# Pairing a minibinder with an AbiEi antitoxin domain protein

Backbone groups on a protein surface are already hydrogen bonded to water. A binder must replace that water with well-aligned partners while accommodating the greasy and charged side chains nearby. This was the problem posed by a site made of strand, loop and helix on a bacterial target, the transcriptional regulator AbiEi antitoxin N-terminal domain-containing protein.

Target sequence: MSTDGLHSGEILKRALFDLPSGMPVTTRYLKEVGISRQLAHRYVQSGWLQQLGYGYFLRPGDHLTEKGVAAALQANGVKVHIGGKSALALKGFSHFLRLGGETLYLFGRGTRTLPKWLLAQFKVNLSNAALFNEWQDLEGRLGVSRLDHDPEAPFASEPERAALELLDLIPKRQTLEEAGFILEGLQALRSGKMTDLLKACRKVKVKRLFWHVAEELDLPVLRKVNPAEIDFGSKSAYILQGENNLVLRNPNG

Starting binder, 65 residues: MRFENVTMRREGDWVIVTIDGREVIVLQFDDDTVMAAGVDGPGLSPEDARELLGEALRFWRRQRR

Predicted structure:
């Protein structure tokens, strides 16, 4: 009977389980814990890891989660964050019963593609629209932070940014009706953060639509947001095309 | 063309792009909207990926009955 305790192979295998449940093992993580490419390959051949695709592996018995896959993407240098409806739902702001199969909303200016294995596991909406004029790094994105301030959690939009990201997808990828129900639940939006985001937002449609919906819903956040500080564009109306066109006027004129 | 044997097929809400017998790109659709594109590892320049994604979108639109 061995008296040595854990030998080096067992120590390396145990390091794989230090990752949060639902998070793929990345090639970068393997290197950090001292697992060579050759050893990782042997782990795959023995069934100790399942290869999901280039640079990503699934631990035995693990089940991928939205948080876990986003964290692994980010750890591998993919500059996307969880946003829009997904970020709101992860913070408890969803309107409808979630029955599974819901779309994972990812945002990343300049990111055009994702790993193929991700699309096999999740219905994904990747937006690379230039909603904000910002650098590519996740930590520097206005209104984006690690979920629950957990250093192992992925970066995701805070509710104020997520609301604007949700509205940006209207009408083609998001209905106004559902967005309205979701925004109705956002009673604790922070006026200072919302002001900063509205000033930084590059899309007149999104700014006017947020103002319109928030006024209609009588959201508390507007009580301390000065519309004169925000560039809502020209004096001309913006027509949001749909079944019944919506006229979005500049709140300042 | 940089690639000699590019084929495309539809599987439900997906278009699958195969180059030289390997499935390298998948596009996930909702109606006429590309929701996301998946690429299998390094192997395509950004220009080639953009061209193939455009061709895949046109392929999807032609598959409507």
């Amino acid at each position: 009977m061995s008296t040595d305790g854990l030998h080096s192979g067992e120590i390396l295998k145990r390091a794989l389980f230090d990752l949060p449940s639902g998070m793929p093992v990345t090639t970068r993580y393997l290197k950090e814990v001292g697992i060579s490419r050759q050893l990782a390959h042997r782990y795959v051949q023995s069934g100790w890891l399942q290869q999901l695709g280039y640079g990503y592996f699934l631990r035995p018995g693990d089940h991928l989660t939205e948080k876990g896959v986003a964290a692994a993407l980010q750890a591998n240098g993919v500059k996307v964050h969880i946003g829009g409806k997904s970020a709101l739902a992860l913070k408890g702001f969803s309107h409808f019963l979630r029955l599974g199969g819901e779309t994972l909303y990812l945002f990343g200016r300049g990111t055009r593609t994702l790993p193929k294995w991700l699309l096999a596991q999740f219905k994904v909406n990747l937006s690379n629209a230039a909603l904000f004029n910002e650098w590519q790094d996740l930590e520097g994105r206005l209104g984006v932070s690690r979920l629950d301030h957990d250093p192992e959690a992925p970066f995701a939009s805070e509710p104020e940014r997520a609301a604007l990201e949700l509205l940006d997808l209207i009408p083609k990828r998001q209905t106004l009706e559902e967005a309205g129900f979701i925004l109705e639940g956002l009673q604790a939006l922070r006026s200072g953060k919302m002001t900063d985001l509205l000033k930084a937002c590059r899309k007149v449609k999104v700014k006017r639509l947020f103002w319109h919906v928030a006024e209609e819903l009588d959201l508390p956040v507007l009580r301390k947001v000065n519309p004169a500080e925000i560039d809502f564009g020209s004096k001309s109306a913006y027509i949001l095309q749909g079944e019944n066109n919506l006229v979005l006027r500049n709140p300042n004129g | 063309m940089r690639f000699e044997n590019v084929t495309m097929r539809r599987e439900g809400d997906w278009v699958i792009v195969t180059i030289d017998g390997r499935e390298v790109i998948v596009l996930q659709f909702d109606d006429d909207t590309v929701m996301a594109a998946g690429v299998d590892g390094p192997g395509l320049s950004p220009e080639d990926a953009r061209e193939l994604l455009g061709e895949a979108l046109r392929f999807w639109r032609r598959q409507r009955r």

All structures and binding changes described here were computed from predicted interfaces, and none was measured.

In the starting model, the binder's fourth strand formed backbone hydrogen bonds with target L114, K116, L126 and R173. Each candidate introduced substitutions into the binder, working from the best design so far.

## The third strand and its surroundings

The first candidate carried Q28→E/M35→L. Binder Q28 had rested against target K123 and hydrogen bonded to the backbone of target V124, while binder M35 lay against target N125 and paired with the backbone of target L126. This binder was predicted to be a weaker hit than the starting design. It could not be placed reliably on the target, and neither substitution could be blamed alone.

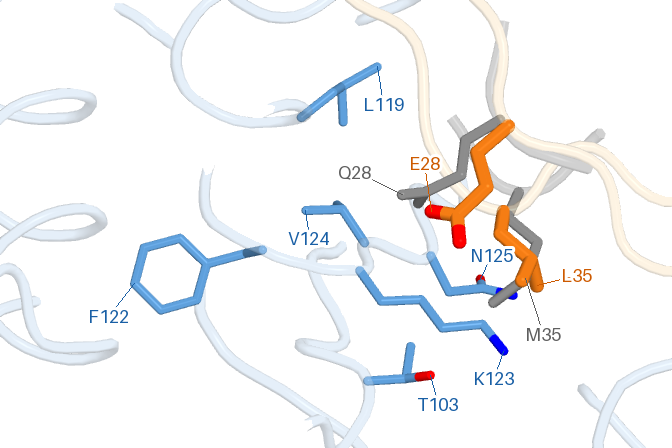
Q28→E/M35→L overlaid on the earlier pose near target K123, V124 and N125, with old side chains gray, new ones orange and target residues blue. Dashes in these pictures mark polar contacts in a single prediction; the text goes by what most predictions agree on, which may be fewer bonds.

E23→K reversed the charge of a binder residue that grazed target K116. In this variant, the modelled association was weaker than in the best design so far. No dependable pose emerged, although repulsion between the lysines was a plausible cause.

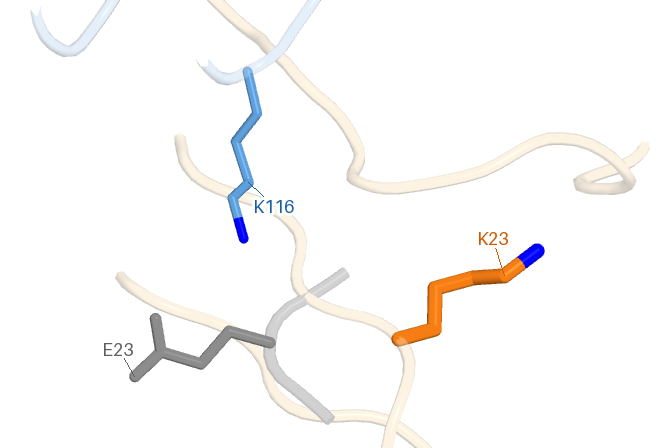
E23→K overlaid on the earlier pose beside target K116.

## The binder's loop and helix

G41→S gave a side chain to a loop glycine that lightly touched target Y54. The predicted effect was a looser hold. The new contacts were uncertain, but glycine permits backbone angles that other residues resist, and the loop may have needed that freedom.

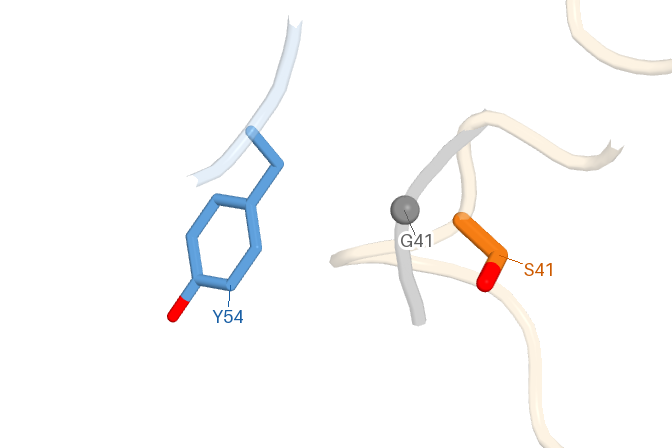
G41→S beside target Y54.

R50→I replaced an arginine in the binder's helix that just reached target R112. With this substitution, the binder was expected to bind less tightly. Removing a positive charge near another was thus not sufficient. No reliable pose explained why, though the bulky, branched isoleucine may have fitted poorly.

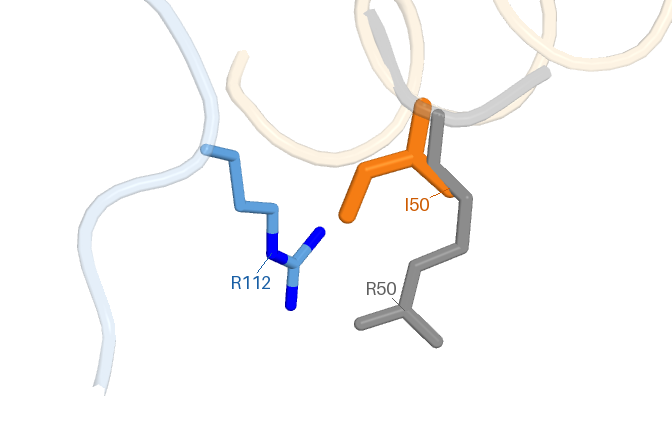
R50→I overlaid on the earlier pose near target R112.

## The middle of the pairing strand

A37→R altered a binder residue whose backbone paired with that of target L114. The resulting binder was a weaker predicted hit than the best design so far. Its placement was unresolved, but a long cation might have crowded the pairing or been repelled by target R112.

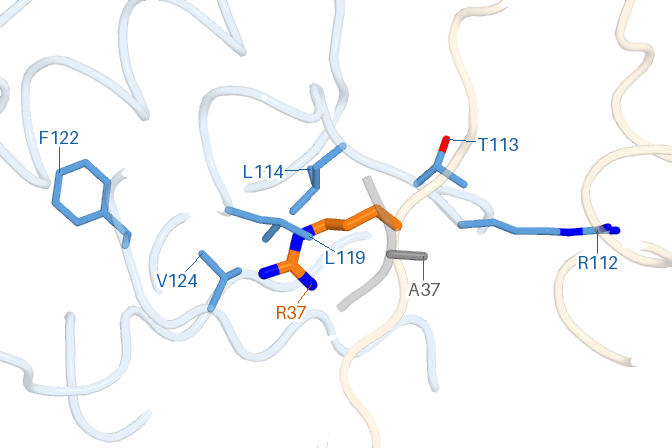
A37→R overlaid on the earlier pose near target R112, T113 and L114.

A36→V enlarged a methyl group that nestled against target L119 and V124. In the valine variant, computed binding was weaker than with alanine. The model gave no firm arrangement, so a shortage of room was only an inference.

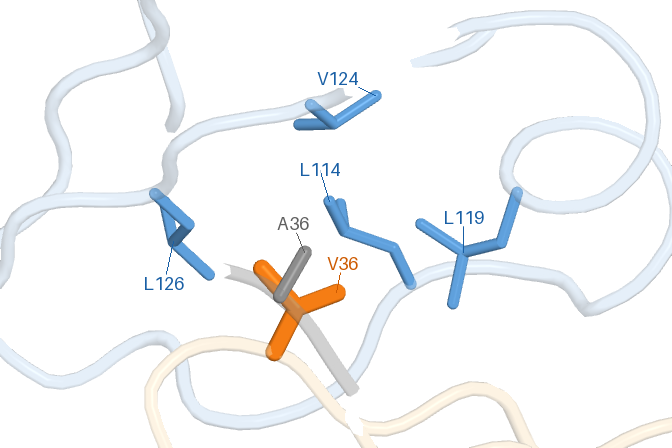
A36→V among target L114, L119, V124 and L126.

A36→I put a still larger side chain at the same contact with target L119 and V124. The change loosened the predicted hold, again without a trustworthy pose. Together, these candidates suggested that the position could not accommodate branching close to the backbone, despite its hydrophobic surroundings.

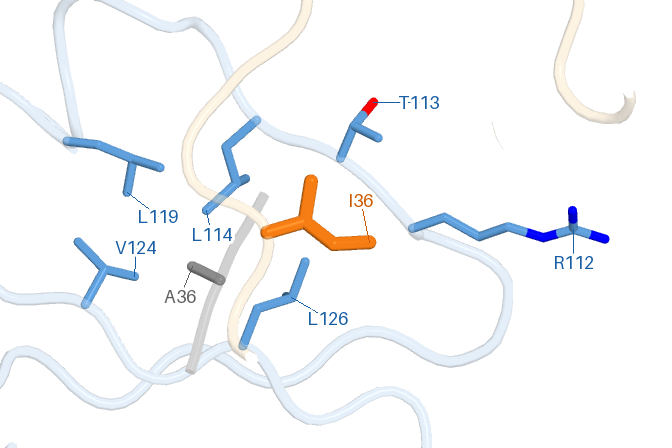
A36→I overlaid on the earlier pose near target L114, L119 and V124.

G38→A added a methyl group where the binder skimmed target L114, P115, K116 and L119. With alanine there, the binder was expected to bind less tightly. Its contacts could not be assigned, but glycine had probably allowed the chains to approach closely.

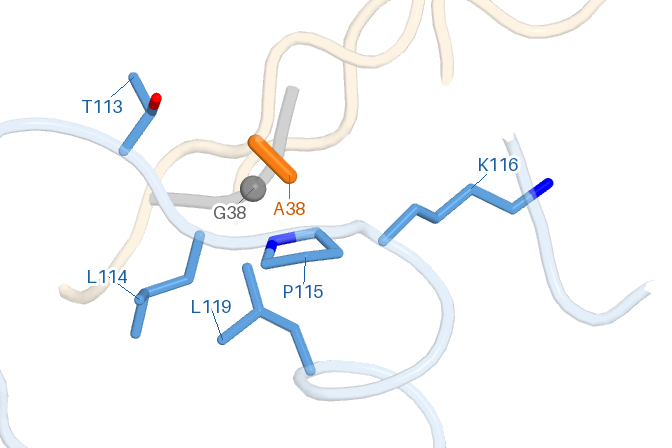
G38→A beside target L114, P115, K116 and L119.

## The flanks of the pairing strand

E23→S/V26→S placed serines in the third strand, where binder E23 had brushed target K116 and binder V26 had leaned on target K116 and L119. This binder was predicted to be a weaker hit than the best design so far. It had no settled pose, and the loss of either negative charge or nonpolar surface could have contributed.

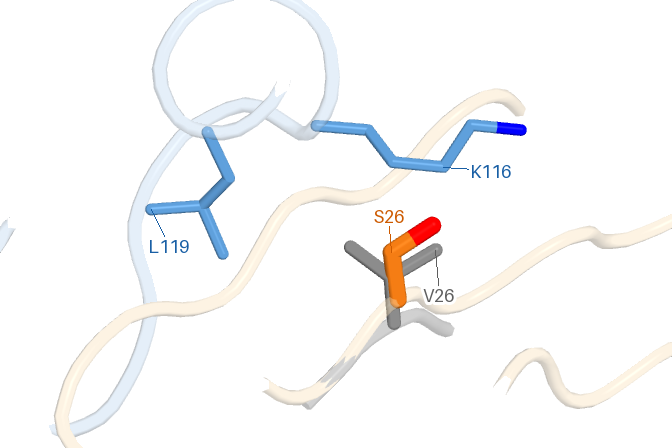
V26→S overlaid on the earlier pose near target K116 and L119.

E23→A/G41→I changed binder residues in slight contact with target K116 and Y54, respectively. In this variant, the modelled association was weaker than in the starting design, which remained the best so far. The geometry was uncertain and the effects inseparable, although the result agreed with the single substitutions at both positions.

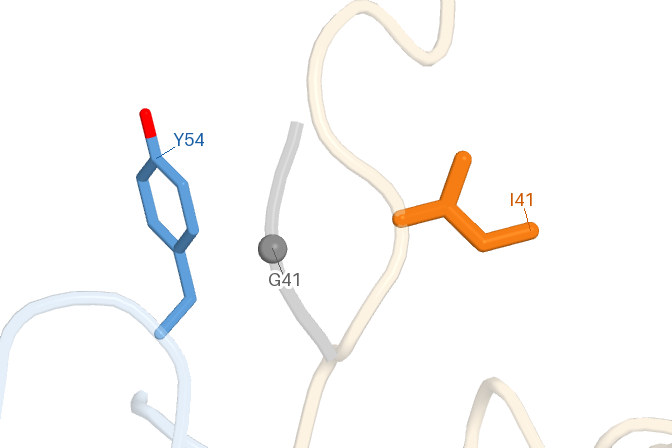
G41→I overlaid on the earlier pose beside target Y54.

R50→A/L53→V shortened binder helix residues that had only grazed target R112 and T113, respectively. The predicted hold became far tighter, and both substitutions were carried forward. Neither new residue touched the target consistently, so their contacts did not explain the gain. Less repulsion from target R112 or a better-seated helix was possible. Given the R50→I result, any benefit of removing the charge presumably depended on alanine's small size or on the accompanying valine.

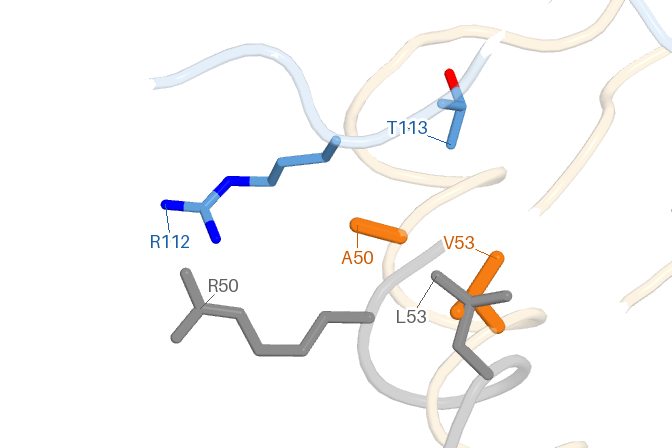
R50→A/L53→V near target R112 and T113.

## Along the length of the pairing strand

V39→L lengthened a binder residue that sat against target T113 and paired with the backbones of target L114 and K116. With leucine, the binder was expected to bind far less tightly than the best design so far. No convincing pose was found. Valine favors extended strands and may have kept these hydrogen bonds aligned.

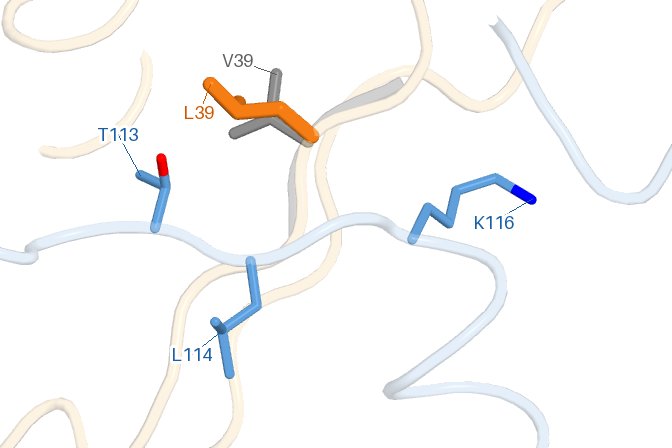
V39→L beside target T113, L114 and K116.

A37→G/P42→D removed a methyl group at the pairing with target L114 and replaced the binder proline lying against target Y54. This binder was a far weaker predicted hit, and its position on the target was unclear. Either substitution could have made the backbone more flexible, and aspartate would be a poor replacement for proline against an aromatic ring.

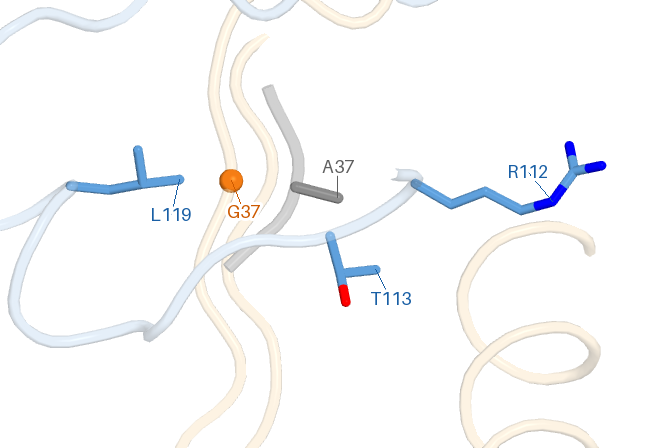
A37→G overlaid on the earlier pose near target R112, T113 and L119.

T33→E/M35→Y altered the start of the strand. Binder T33 had touched target R173, while binder M35 now contacted target K123 and N125 and paired with target L126. In this variant, computed binding was far weaker than in the best design so far. No reliable contacts were available. Tyrosine's bulk might have outweighed any attraction between glutamate and target R173, but neither substitution was tested alone.

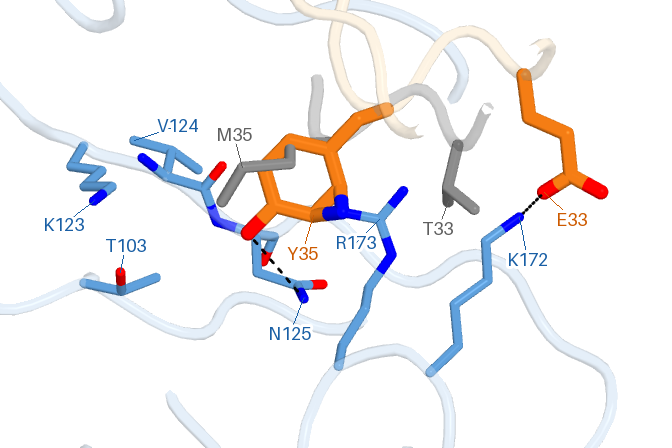
T33→E/M35→Y near target K123, N125, K172 and R173.

V34→L enlarged a binder residue that made a backbone hydrogen bond to target R173. The change tightened the predicted hold and was kept. Leucine preserved that hydrogen bond, while binder M35 lost its contact with target K123. These contacts did not account for the improvement, which may have reflected packing within the binder.

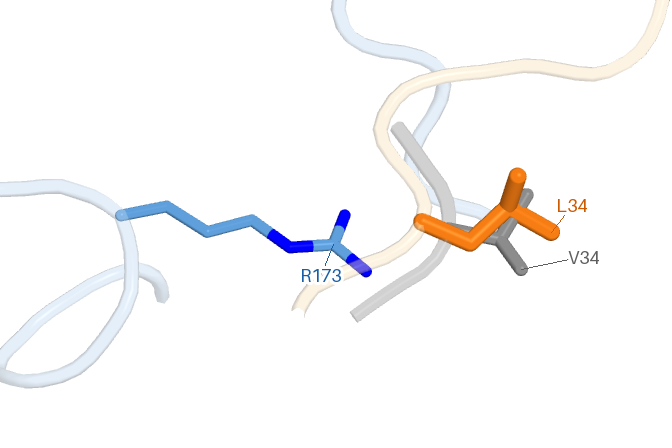
V34→L beside target R173.

## The target's helix and nearby loops

V26→Q/L34→E made two hydrophobic binder positions polar. The valine had contacted target K116 and L119, and the leucine had made the backbone hydrogen bond to target R173. With this pair, the binder was expected to bind far less tightly. It could not be positioned with confidence, and lost hydrophobic packing at either site was a possible cause.

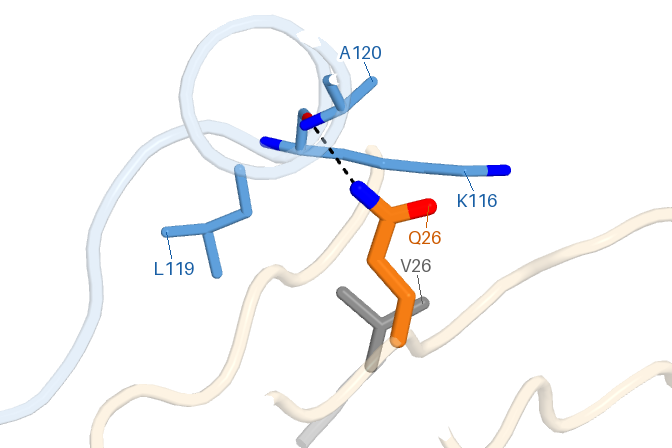
V26→Q near target K116, L119 and A120.

G38→Y introduced an aromatic ring where glycine had lightly met target L114, P115, K116 and L119. This binder was predicted to be a far weaker hit than the best design so far. Although its pose was unresolved, the result agreed with G38→A in suggesting little room for a side chain.

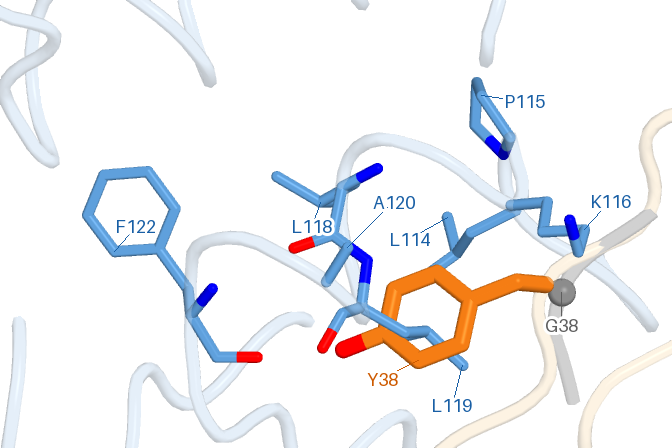
G38→Y overlaid on the earlier pose near target L114, P115, K116 and L119.

G54→D added a carboxylate at a binder helix position that had no persistent target contact. In this variant, the modelled association was stronger than in the best design so far, and the substitution was retained. Binder D54 formed a salt bridge with target R112, and binder A50 settled against the same arginine, while binder V26 lost contact with target L119. The charge pairing and added packing probably outweighed that loss.

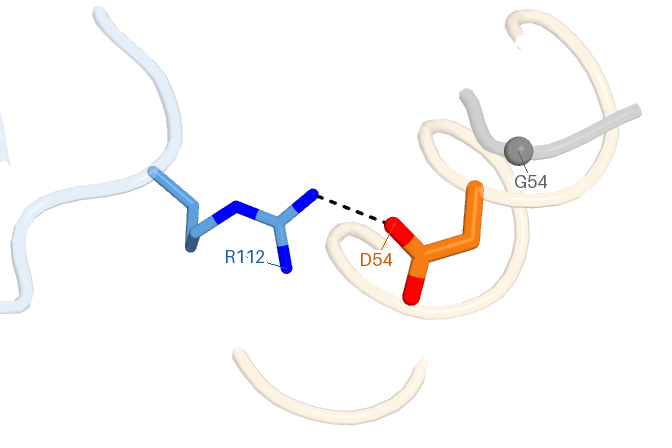
G54→D beside target R112.

## The whole interface

The best design overall carried R50→A/L53→V, V34→L and G54→D. It was predicted to bind far more tightly than the start, and its interface was modelled with confidence.

Final sequence: MRFENVTMRREGDWVIVTIDGREVIVLQFDDDTLMAAGVDGPGLSPEDAAELVDEALRFWRRQRR

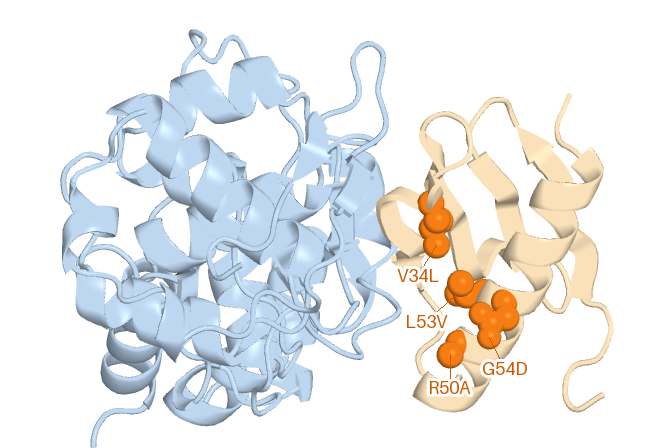
The final complex, with the target pale blue, the binder pale orange and the side chains that differ from the start as orange spheres.

The predictions favored a binder built around backbone pairing, with binder M35 bonded to target L126, binder A37 to target L114, and binder V39 to target L114 and K116. The middle of this strand did best with small residues: alanine at 36 and 37 and glycine at 38, followed by valine at 39. Every enlargement tried in that stretch weakened predicted binding. At binder position 34, leucine was preferred to valine.

Around the strand, the favored model placed binder T33 and M35 against target R173, binder W14 against target L119, and binder E23, V26 and D40 at target K116. In the binder's loop, glycine was preferred at 41, next to the proline that met target Y54. Several of these residues were changed only in pairs or not at all, so their individual requirements remained uncertain.

On the binder's helix, the predictions favored the compact A50 and V53 as a pair, together with an aspartate at 54 to complement target R112. They argued against crowding the middle of the pairing strand, adding positive charge near target K116 or R112, and, more tentatively, making binder positions 26, 34 and 42 polar.